Nanobody design against a guanylate kinase-like domain

The target is a guanylate kinase-like domain-containing protein from the Parcubacteria group.

Target sequence: MEAVTVKQVVVIAGPSGSGKNVVINEILKRYPNCARLVTATTRAMRPGEQEGVDYYFMSQEQFDEQLSAGNILEHRFVPALNTYYGTYLPDLAKRMSEGKIVFAQVDIEGARLLKSRYGATTIFIMPESLEQFRARLHVRNPEWSEIEFKARMKVTEQELHEHAPQYDYRIVNADGKLEDTLREVVEIMQKEGYNLST

Starting nanobody, numbered sequentially rather than by an antibody scheme: QVQLVESGGGLVQPGRSLRLSCAASGYTISRSVMAWYRQAPGKQRELVASITITGDTIYADSVKGRFTISRDNGKNTVYLQMNSLKPEDTAVYYCNVLSRDYWGQGTQVTVSS

Structure prediction before any mutation:
Amino acid sequence: MEAVTVKQVVVIAGPSGSGKNVVINEILKRYPNCARLVTATTRAMRPGEQEGVDYYFMSQEQFDEQLSAGNILEHRFVPALNTYYGTYLPDLAKRMSEGKIVFAQVDIEGARLLKSRYGATTIFIMPESLEQFRARLHVRNPEWSEIEFKARMKVTEQELHEHAPQYDYRIVNADGKLEDTLREVVEIMQKEGYNLST
Amino acid sequence: QVQLVESGGGLVQPGRSLRLSCAASGYTISRSVMAWYRQAPGKQRELVASITITGDTIYADSVKGRFTISRDNGKNTVYLQMNSLKPEDTAVYYCNVLSRDYWGQGTQVTVSS
Repeated sequence: MEAVTVKQVVVIAGPSGSGKNVVINEILKRYPNCARLVTATTRAMRPGEQEGVDYYFMSQEQFDEQLSAGNILEHRFVPALNTYYGTYLPDLAKRMSEGKIVFAQVDIEGARLLKSRYGATTIFIMPESLEQFRARLHVRNPEWSEIEFKARMKVTEQELHEHAPQYDYRIVNADGKLEDTLREVVEIMQKEGYNLST
Repeated sequence: QVQLVESGGGLVQPGRSLRLSCAASGYTISRSVMAWYRQAPGKQRELVASITITGDTIYADSVKGRFTISRDNGKNTVYLQMNSLKPEDTAVYYCNVLSRDYWGQGTQVTVSS
């Protein structure tokens, strides 16, 4: 009788604009036992949103308590919205207890933590080229100055040069090849012992 | 937990200097591109300066030759030396970890006679 080792946490990483959100969204559509890690936020719930589904909605005081307790793995503040967003580890525990495979978007330090603690397989989504990536960034961020684009491109170069090699897998997400990218992710997950179901 | 705390702002006369500091905790700045942004009343936030892990710098045209970004990895702190200040430099200045979008709460700089 074989011991069953079932992995439940997958890290998807990559530079902004690499298409990682599209990859995750398509997998969630196809595999009902997959879920995205739900983020904590300090903004108010909007009509039609649900607690623990769209976000975990918190006061600033509650967010600070969770951060101090070590329950927020990564966080960012959006000054224009006066709002914090944070990667919420208690949601991870909840989704795992529900039998879900949980997709987490974290940086390299978060990826190392999730790998060591949960046995997560880590996948880095590569842009096809720096040229393609720059073009996507221009479209998505028309308000950025040229110096901000330069600074952001330096960040991407660092991620590709120094961080991408540290992930378990690297997948190129080329324009017009999304289906190939999805197939590669699914094949990796099957190889690594994830129990995907349709 | 990551915190970025800016300090060193204030009210100064044109032509004077200020040195802004951004002390980081819960994050090691030596591994990241660090940046200073500013936002004047009624304007969009703009990048002022950035410094890479290898020390390469980028400056906005409006501050070149007057402002200098630097870091002290031993103190986990990034600085913005602001010389020859002009009324147009009046803004809230924010420290930022560019790759992670971590922000401080900002420090006010007011240049006025």

The structures and binding effects here are a model's predictions, presumably reasonable guesses but not measurements.

1. Y102L, in the binder's CDR3, gives a better predicted binder and becomes the baseline for the next round. The original tyrosine rests against His75 on a strand of the target, and leucine keeps that contact. The aromatic ring and hydroxyl therefore seem dispensable, and a smaller aliphatic side chain may fit the histidine more comfortably.

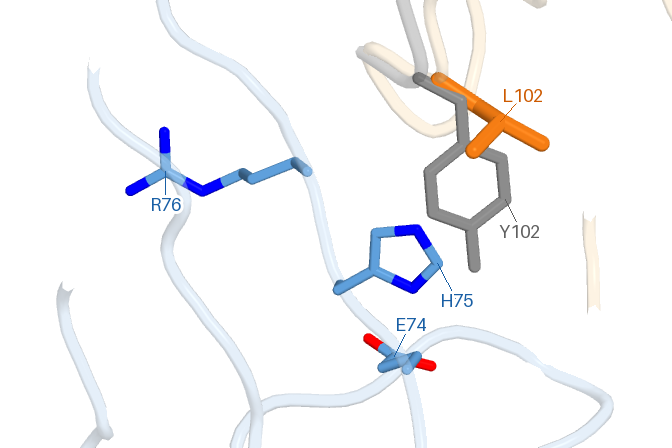
Y102L beside target Glu74, His75 and Arg76, with the old side chain in gray, the new one in orange and target residues in blue. Each close-up shows one of several predicted models, with close polar atoms joined by dashes; some don't hold up in repeat predictions, and the text doesn't count them.

2. R100P, also in CDR3, ranks lower than the baseline and is dropped. Arginine forms a salt bridge with Asp107 in a target loop, whereas proline only lies against it. Binder Val2 picks up a contact with target His75, but binder Asp101 loses its backbone hydrogen bond to target Phe77 and its salt bridge to target Arg152. The missing charge is a likely cost, and proline's restricted backbone may also unsettle its neighbour.

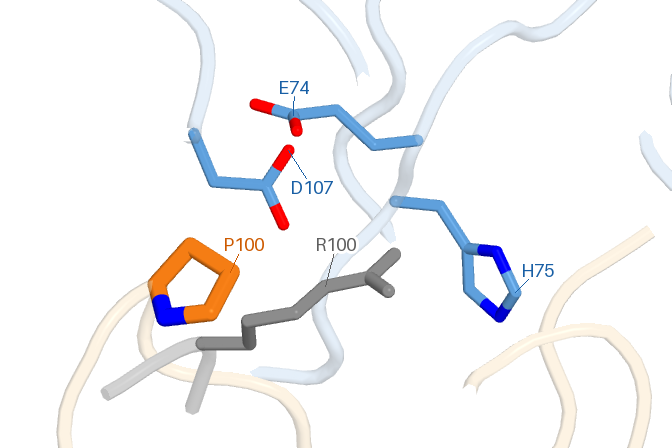
R100P with target Glu74, His75 and Asp107.

3. With T52I in CDR2, predicted affinity decreases sharply, so threonine stays. Binder Thr52 sits against Lys154 on a target helix. The variant cannot be placed reliably on the target, which leaves no new contacts to interpret. Either the added bulk or the loss of the hydroxyl could be responsible.

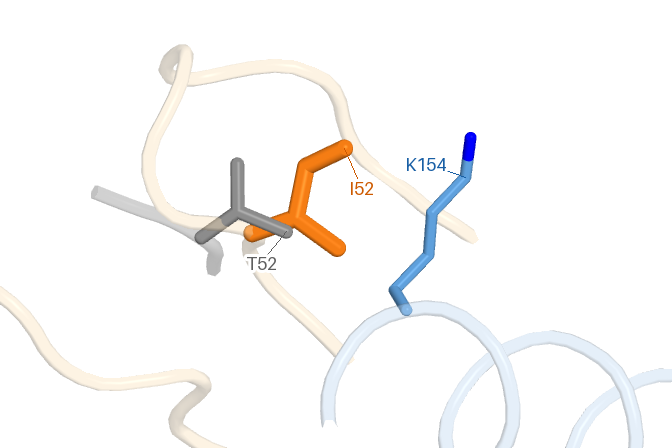
T52I with target Lys154.

4. The CDR2 replacement D56G underperforms in silico and is not kept. Binder Asp56 only grazes target Lys154, and the modelled position of the glycine variant is uncertain, so the contacts do not explain the result. Aspartate might attract the lysine from a distance, or glycine might make the loop too flexible.

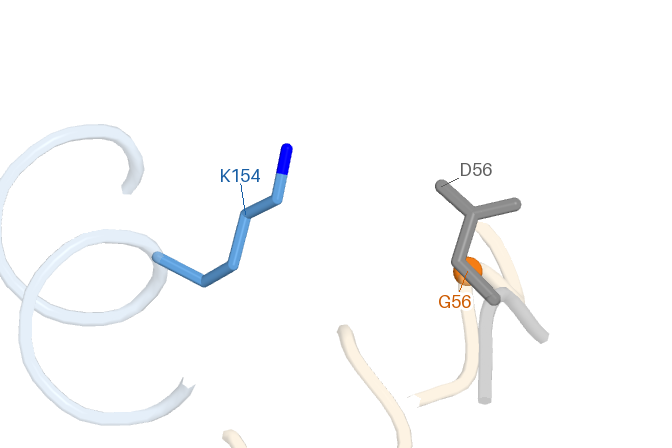
D56G with target Lys154.

5. L98F in CDR3 makes a far poorer predicted binder, and the baseline keeps leucine. Binder Leu98 nestles against Ala151, Arg152 and Val155 on the target helix, and its backbone forms a hydrogen bond with Arg152. No dependable arrangement of the complex emerges with phenylalanine. A plausible reading is that the larger, rigid ring does not fit a space that suits leucine.

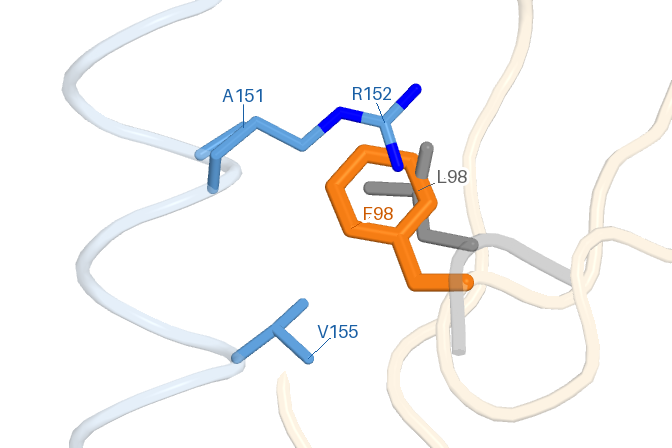
L98F with target Ala151, Arg152 and Val155.

6. R100K in CDR3 ranks far higher and joins Y102L in the baseline. Where arginine pairs only with target Asp107, lysine forms salt bridges with both Asp107 and Glu109. Next to it, binder Asp101 gains a salt bridge to target Arg76. Since the charge is unchanged, the benefit probably comes from geometry: lysine's compact ammonium group may sit between the carboxylates more readily than arginine's broad guanidinium.

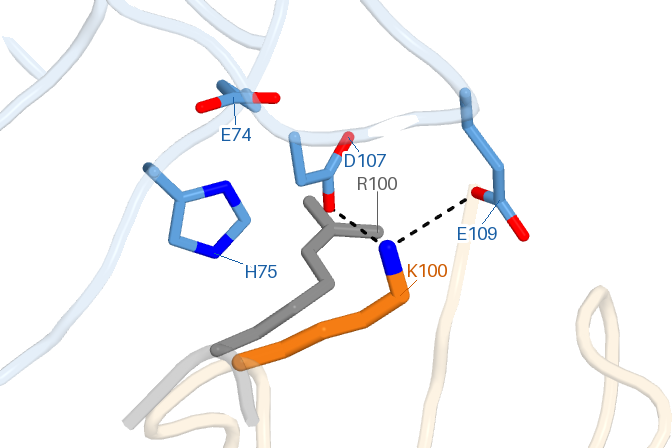
R100K with target Glu74, His75, Asp107 and Glu109.

7. K100T, at the same position, ranks far worse, and lysine is retained. Threonine gives up the salt bridges to target Asp107 and Glu109 and finds no lasting partner. Although binder Ser99 gains a contact with target Val155, binder Arg45 leaves target Pro79, and binder Leu98 loses its packing and hydrogen bond with target Arg152. A short, neutral side chain apparently cannot hold the acidic patch, and the effects spread across the interface.

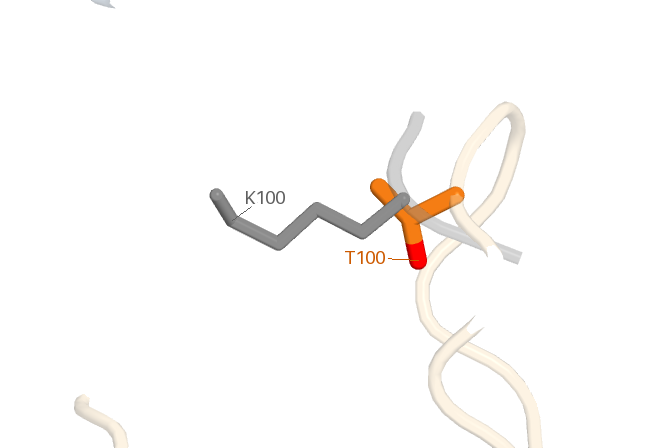
K100T, with the old binder overlaid on the new pose and no target residue near enough to draw.

8. Y27H in CDR1 leaves predicted affinity essentially unchanged, and the baseline keeps tyrosine. Neither side chain makes a persistent contact with the target. That is consistent with a peripheral position where one polar ring can stand in for another.

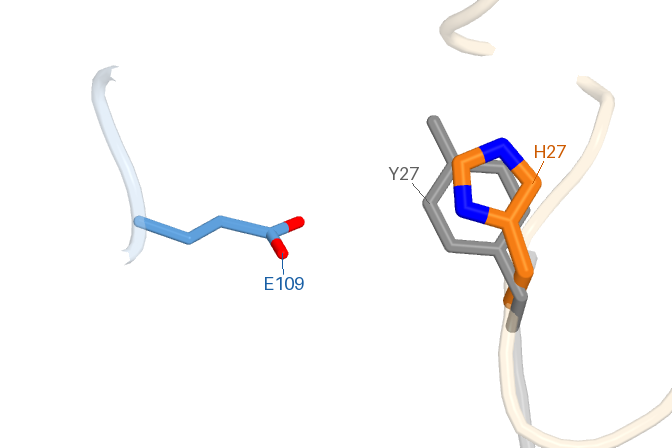
Y27H with target Glu109.

9. L102Q in CDR3 yields a poorer predicted binder and is set aside. Leucine's packing against target His75 is exchanged for a hydrogen bond from glutamine to the backbone of that residue. The new bond presumably does not repay the lost nonpolar contact and the cost of taking an amide out of water.

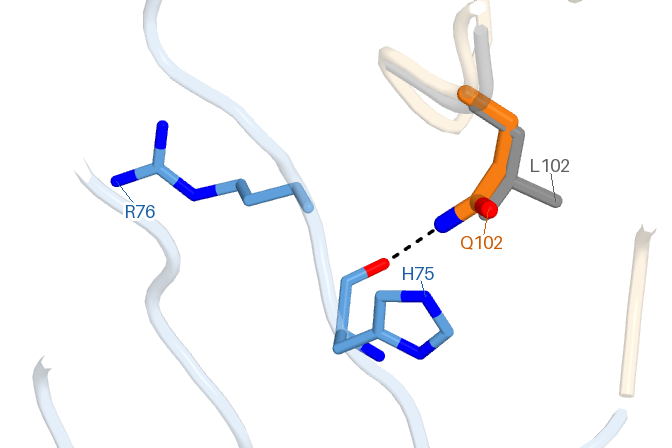
L102Q with target His75 and Arg76.

10. V33I in CDR1 outperforms the baseline in silico and is carried forward with Y102L+R100K. Valine touches Val155 on the target helix, and isoleucine, one carbon larger, reaches Lys154 as well. Binder Ser99 also comes against target Val155, while binder Ile53 loses its contact with target Gln158. The extra carbon seems to cover more of the helix while preserving valine's branched, hydrophobic character.

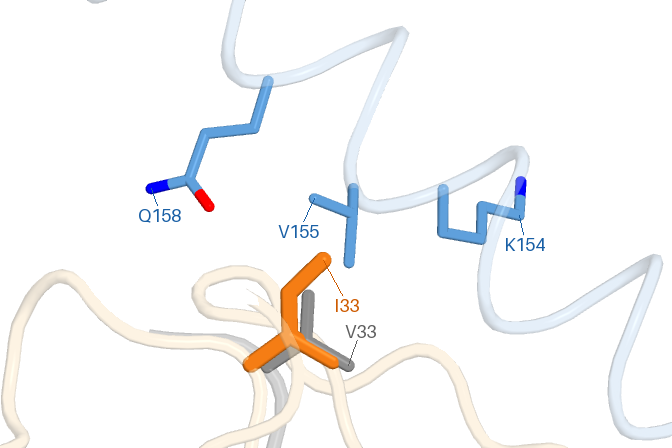
V33I with target Lys154, Val155 and Gln158.

11. Predicted affinity decreases steeply with S32L, the adjacent CDR1 replacement, and serine remains. Neither residue engages the target consistently, yet binder Lys100 loses its salt bridge to target Glu109 and binder Leu102 separates from target His75. The effect looks indirect, perhaps because the bulkier leucine crowds the binder's own loops and shifts CDR3.

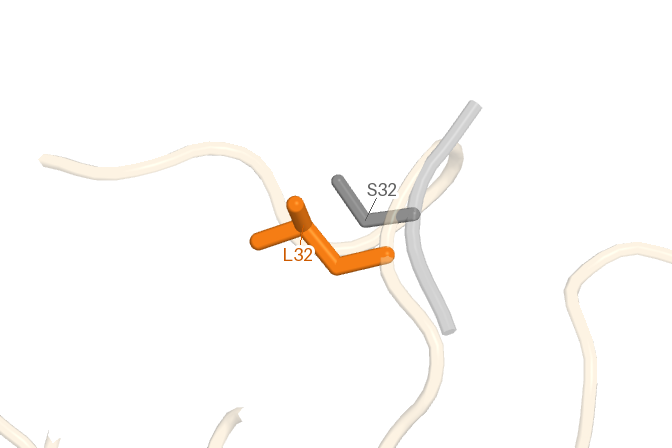
S32L, with no target residue close enough to be shown.

12. I58D in CDR2 ranks worse and is not adopted. Isoleucine covers Ile147, Lys150 and Ala151 on the target helix. Aspartate still meets Ile147 and Lys150, and forms a salt bridge with the lysine, but no longer reaches Ala151. Farther away, binder Ser99 loses target Val155, and binder Asp101 loses its bonds to target Phe77 and Arg152. This largely nonpolar patch appears to gain more from hydrophobic cover than from an added ion pair.

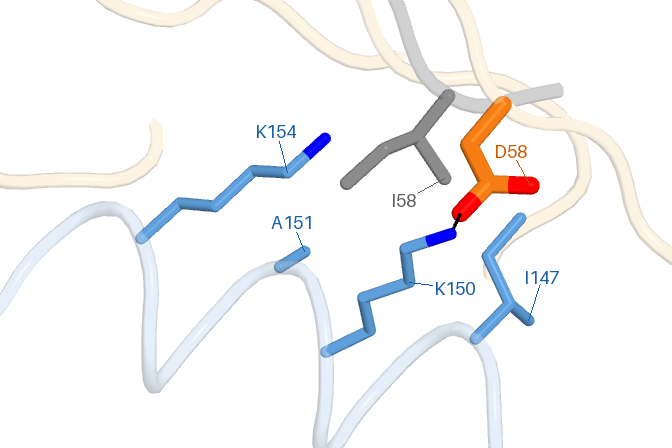
I58D with target Ile147, Lys150, Ala151 and Lys154.

13. D101N in CDR3 underperforms by a wide margin in silico, leaving the baseline as it is. Binder Asp101 lies against target Arg76, forms salt bridges with Arg76 and Arg152, and shares a backbone-to-backbone hydrogen bond with target Phe77. Asparagine merely brushes these residues, and the contacts of binder Ser99 with target Val155 and binder Leu102 with target His75 also disappear. Because the side chains are so similar in size, the negative charge is probably what holds this part of the loop between the target's strand and helix.

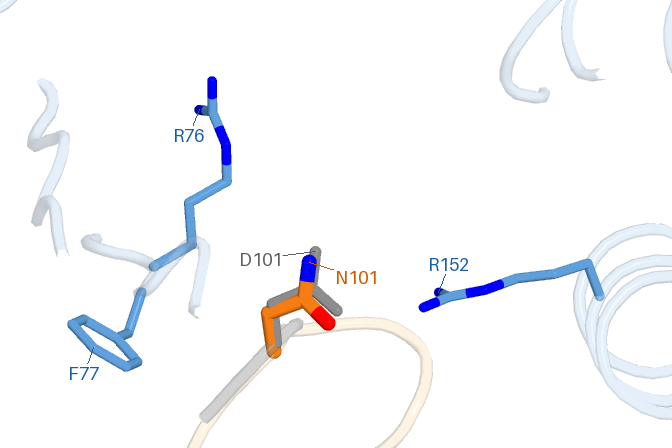
D101N with target Arg76, Phe77 and Arg152.

14. The CDR3 replacement K100Y ranks much lower and is discarded. Lysine's salt bridges to target Asp107 and Glu109 vanish, and tyrosine instead skims target Arg76, Val78, Pro79 and Ala80. Binder Ile53 regains target Gln158, but binder Arg45 loses target Pro79, and binder Asp101 loses its packing with target Arg76 and its hydrogen bond to Phe77. Together with the proline and threonine rounds, this suggests that position 100 needs a positive charge and that bulk is no substitute.

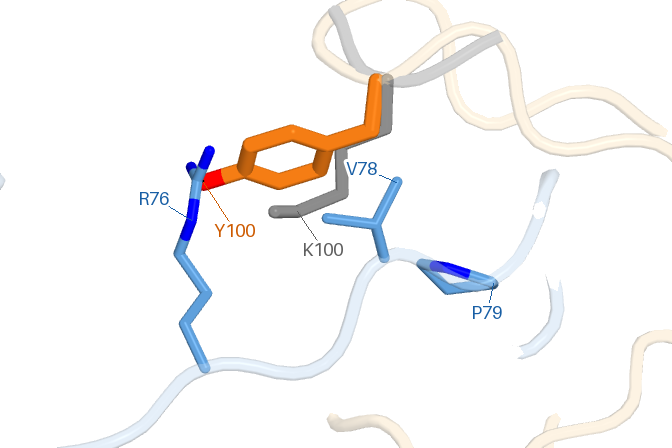
K100Y with target Arg76, Val78 and Pro79, the old binder overlaid on the new pose.

15. L102S in CDR3 produces a much poorer predicted binder, so leucine stays. Serine makes only glancing contact with target His75 and Arg76, in place of leucine's packing against the histidine. Binder Ser99 comes away from target Val155, and binder Asp101 loses its bonds to target Phe77 and Arg152. Across tyrosine, glutamine, serine and leucine, a medium-sized nonpolar side chain seems to suit His75 best, and it may help steady the neighbouring residues.

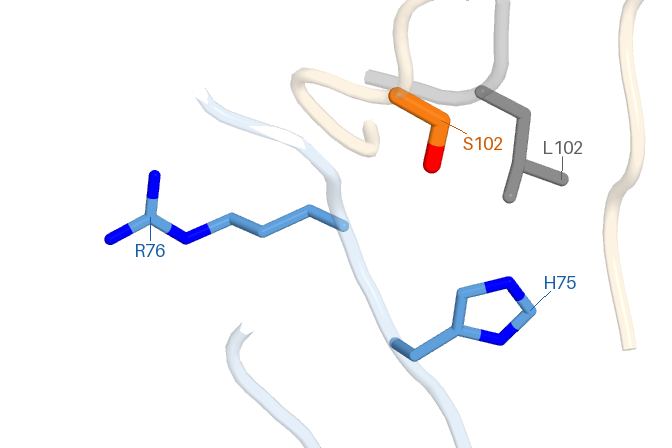
L102S with target His75 and Arg76.

16. With S50G in CDR2, the design ranks far worse, and serine is kept. Binder Ser50 has only a faint contact with target Ala151, glycine has no stable one, and binder Ile53 regains target Gln158. These small changes do not account for so large a drop. One possibility is that glycine loosens the binder's own structure at the base of CDR2.

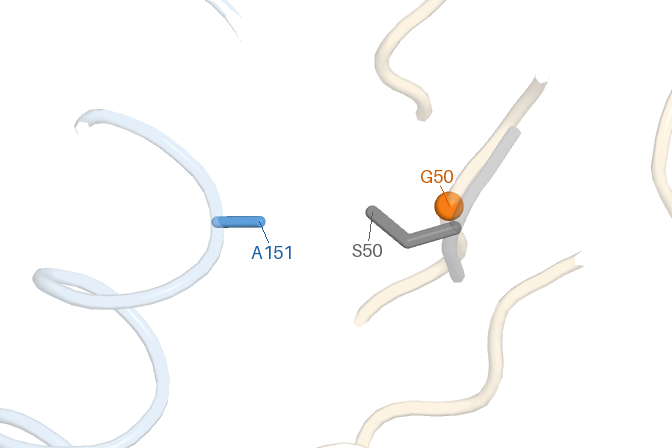
S50G with target Ala151.

The best design overall is V33I+R100K+Y102L. It ranks far higher than the starting nanobody, and its interface is predicted with confidence.

Final sequence: QVQLVESGGGLVQPGRSLRLSCAASGYTISRSIMAWYRQAPGKQRELVASITITGDTIYADSVKGRFTISRDNGKNTVYLQMNSLKPEDTAVYYCNVLSKDLWGQGTQVTVSS

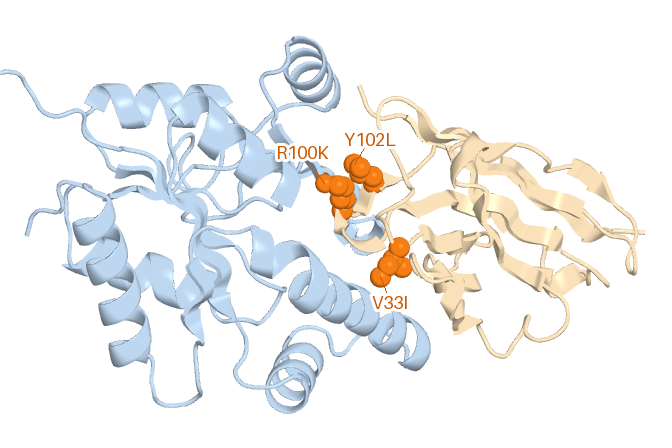
The final complex, with the target in pale blue, the binder in pale orange and the side chains of V33I+R100K+Y102L as orange spheres.

The predictions favor a binder whose CDR3 matches the target's charges closely. Binder position 100 calls for a positive side chain, preferably lysine, to reach target Asp107 and Glu109. Position 101 calls for aspartate, which pairs with target Arg76 and Arg152 while its backbone bonds to Phe77. At position 102, leucine against target His75 does better than the aromatic or polar alternatives tried.

Along the target helix from Ile147 to Val155, the predictions favor closely sized aliphatic side chains, namely binder Ile33, Ile58 and Leu98, with Thr52 and Ser99 alongside. The binder's framework also contributes to the modelled interface: Tyr37 and Leu47 meet target Glu148, Arg45 meets Pro79, and Trp103 meets Phe77 and Pro79. In CDR1, binder Arg31 bonds to target Gln158 and Glu162. Arg31, Ser99 and these framework residues are not varied here, so the case for them rests on contacts alone.

The changes to avoid, by these predictions, are removing the charge at binder position 100 or 101, enlarging Leu98 or Thr52, and trading nonpolar packing at 58 or 102 for a polar bond. Binder Ser32, Ser50 and Asp56 also merit caution, since the replacements tried there lower predicted affinity even though these residues have little or no contact with the target.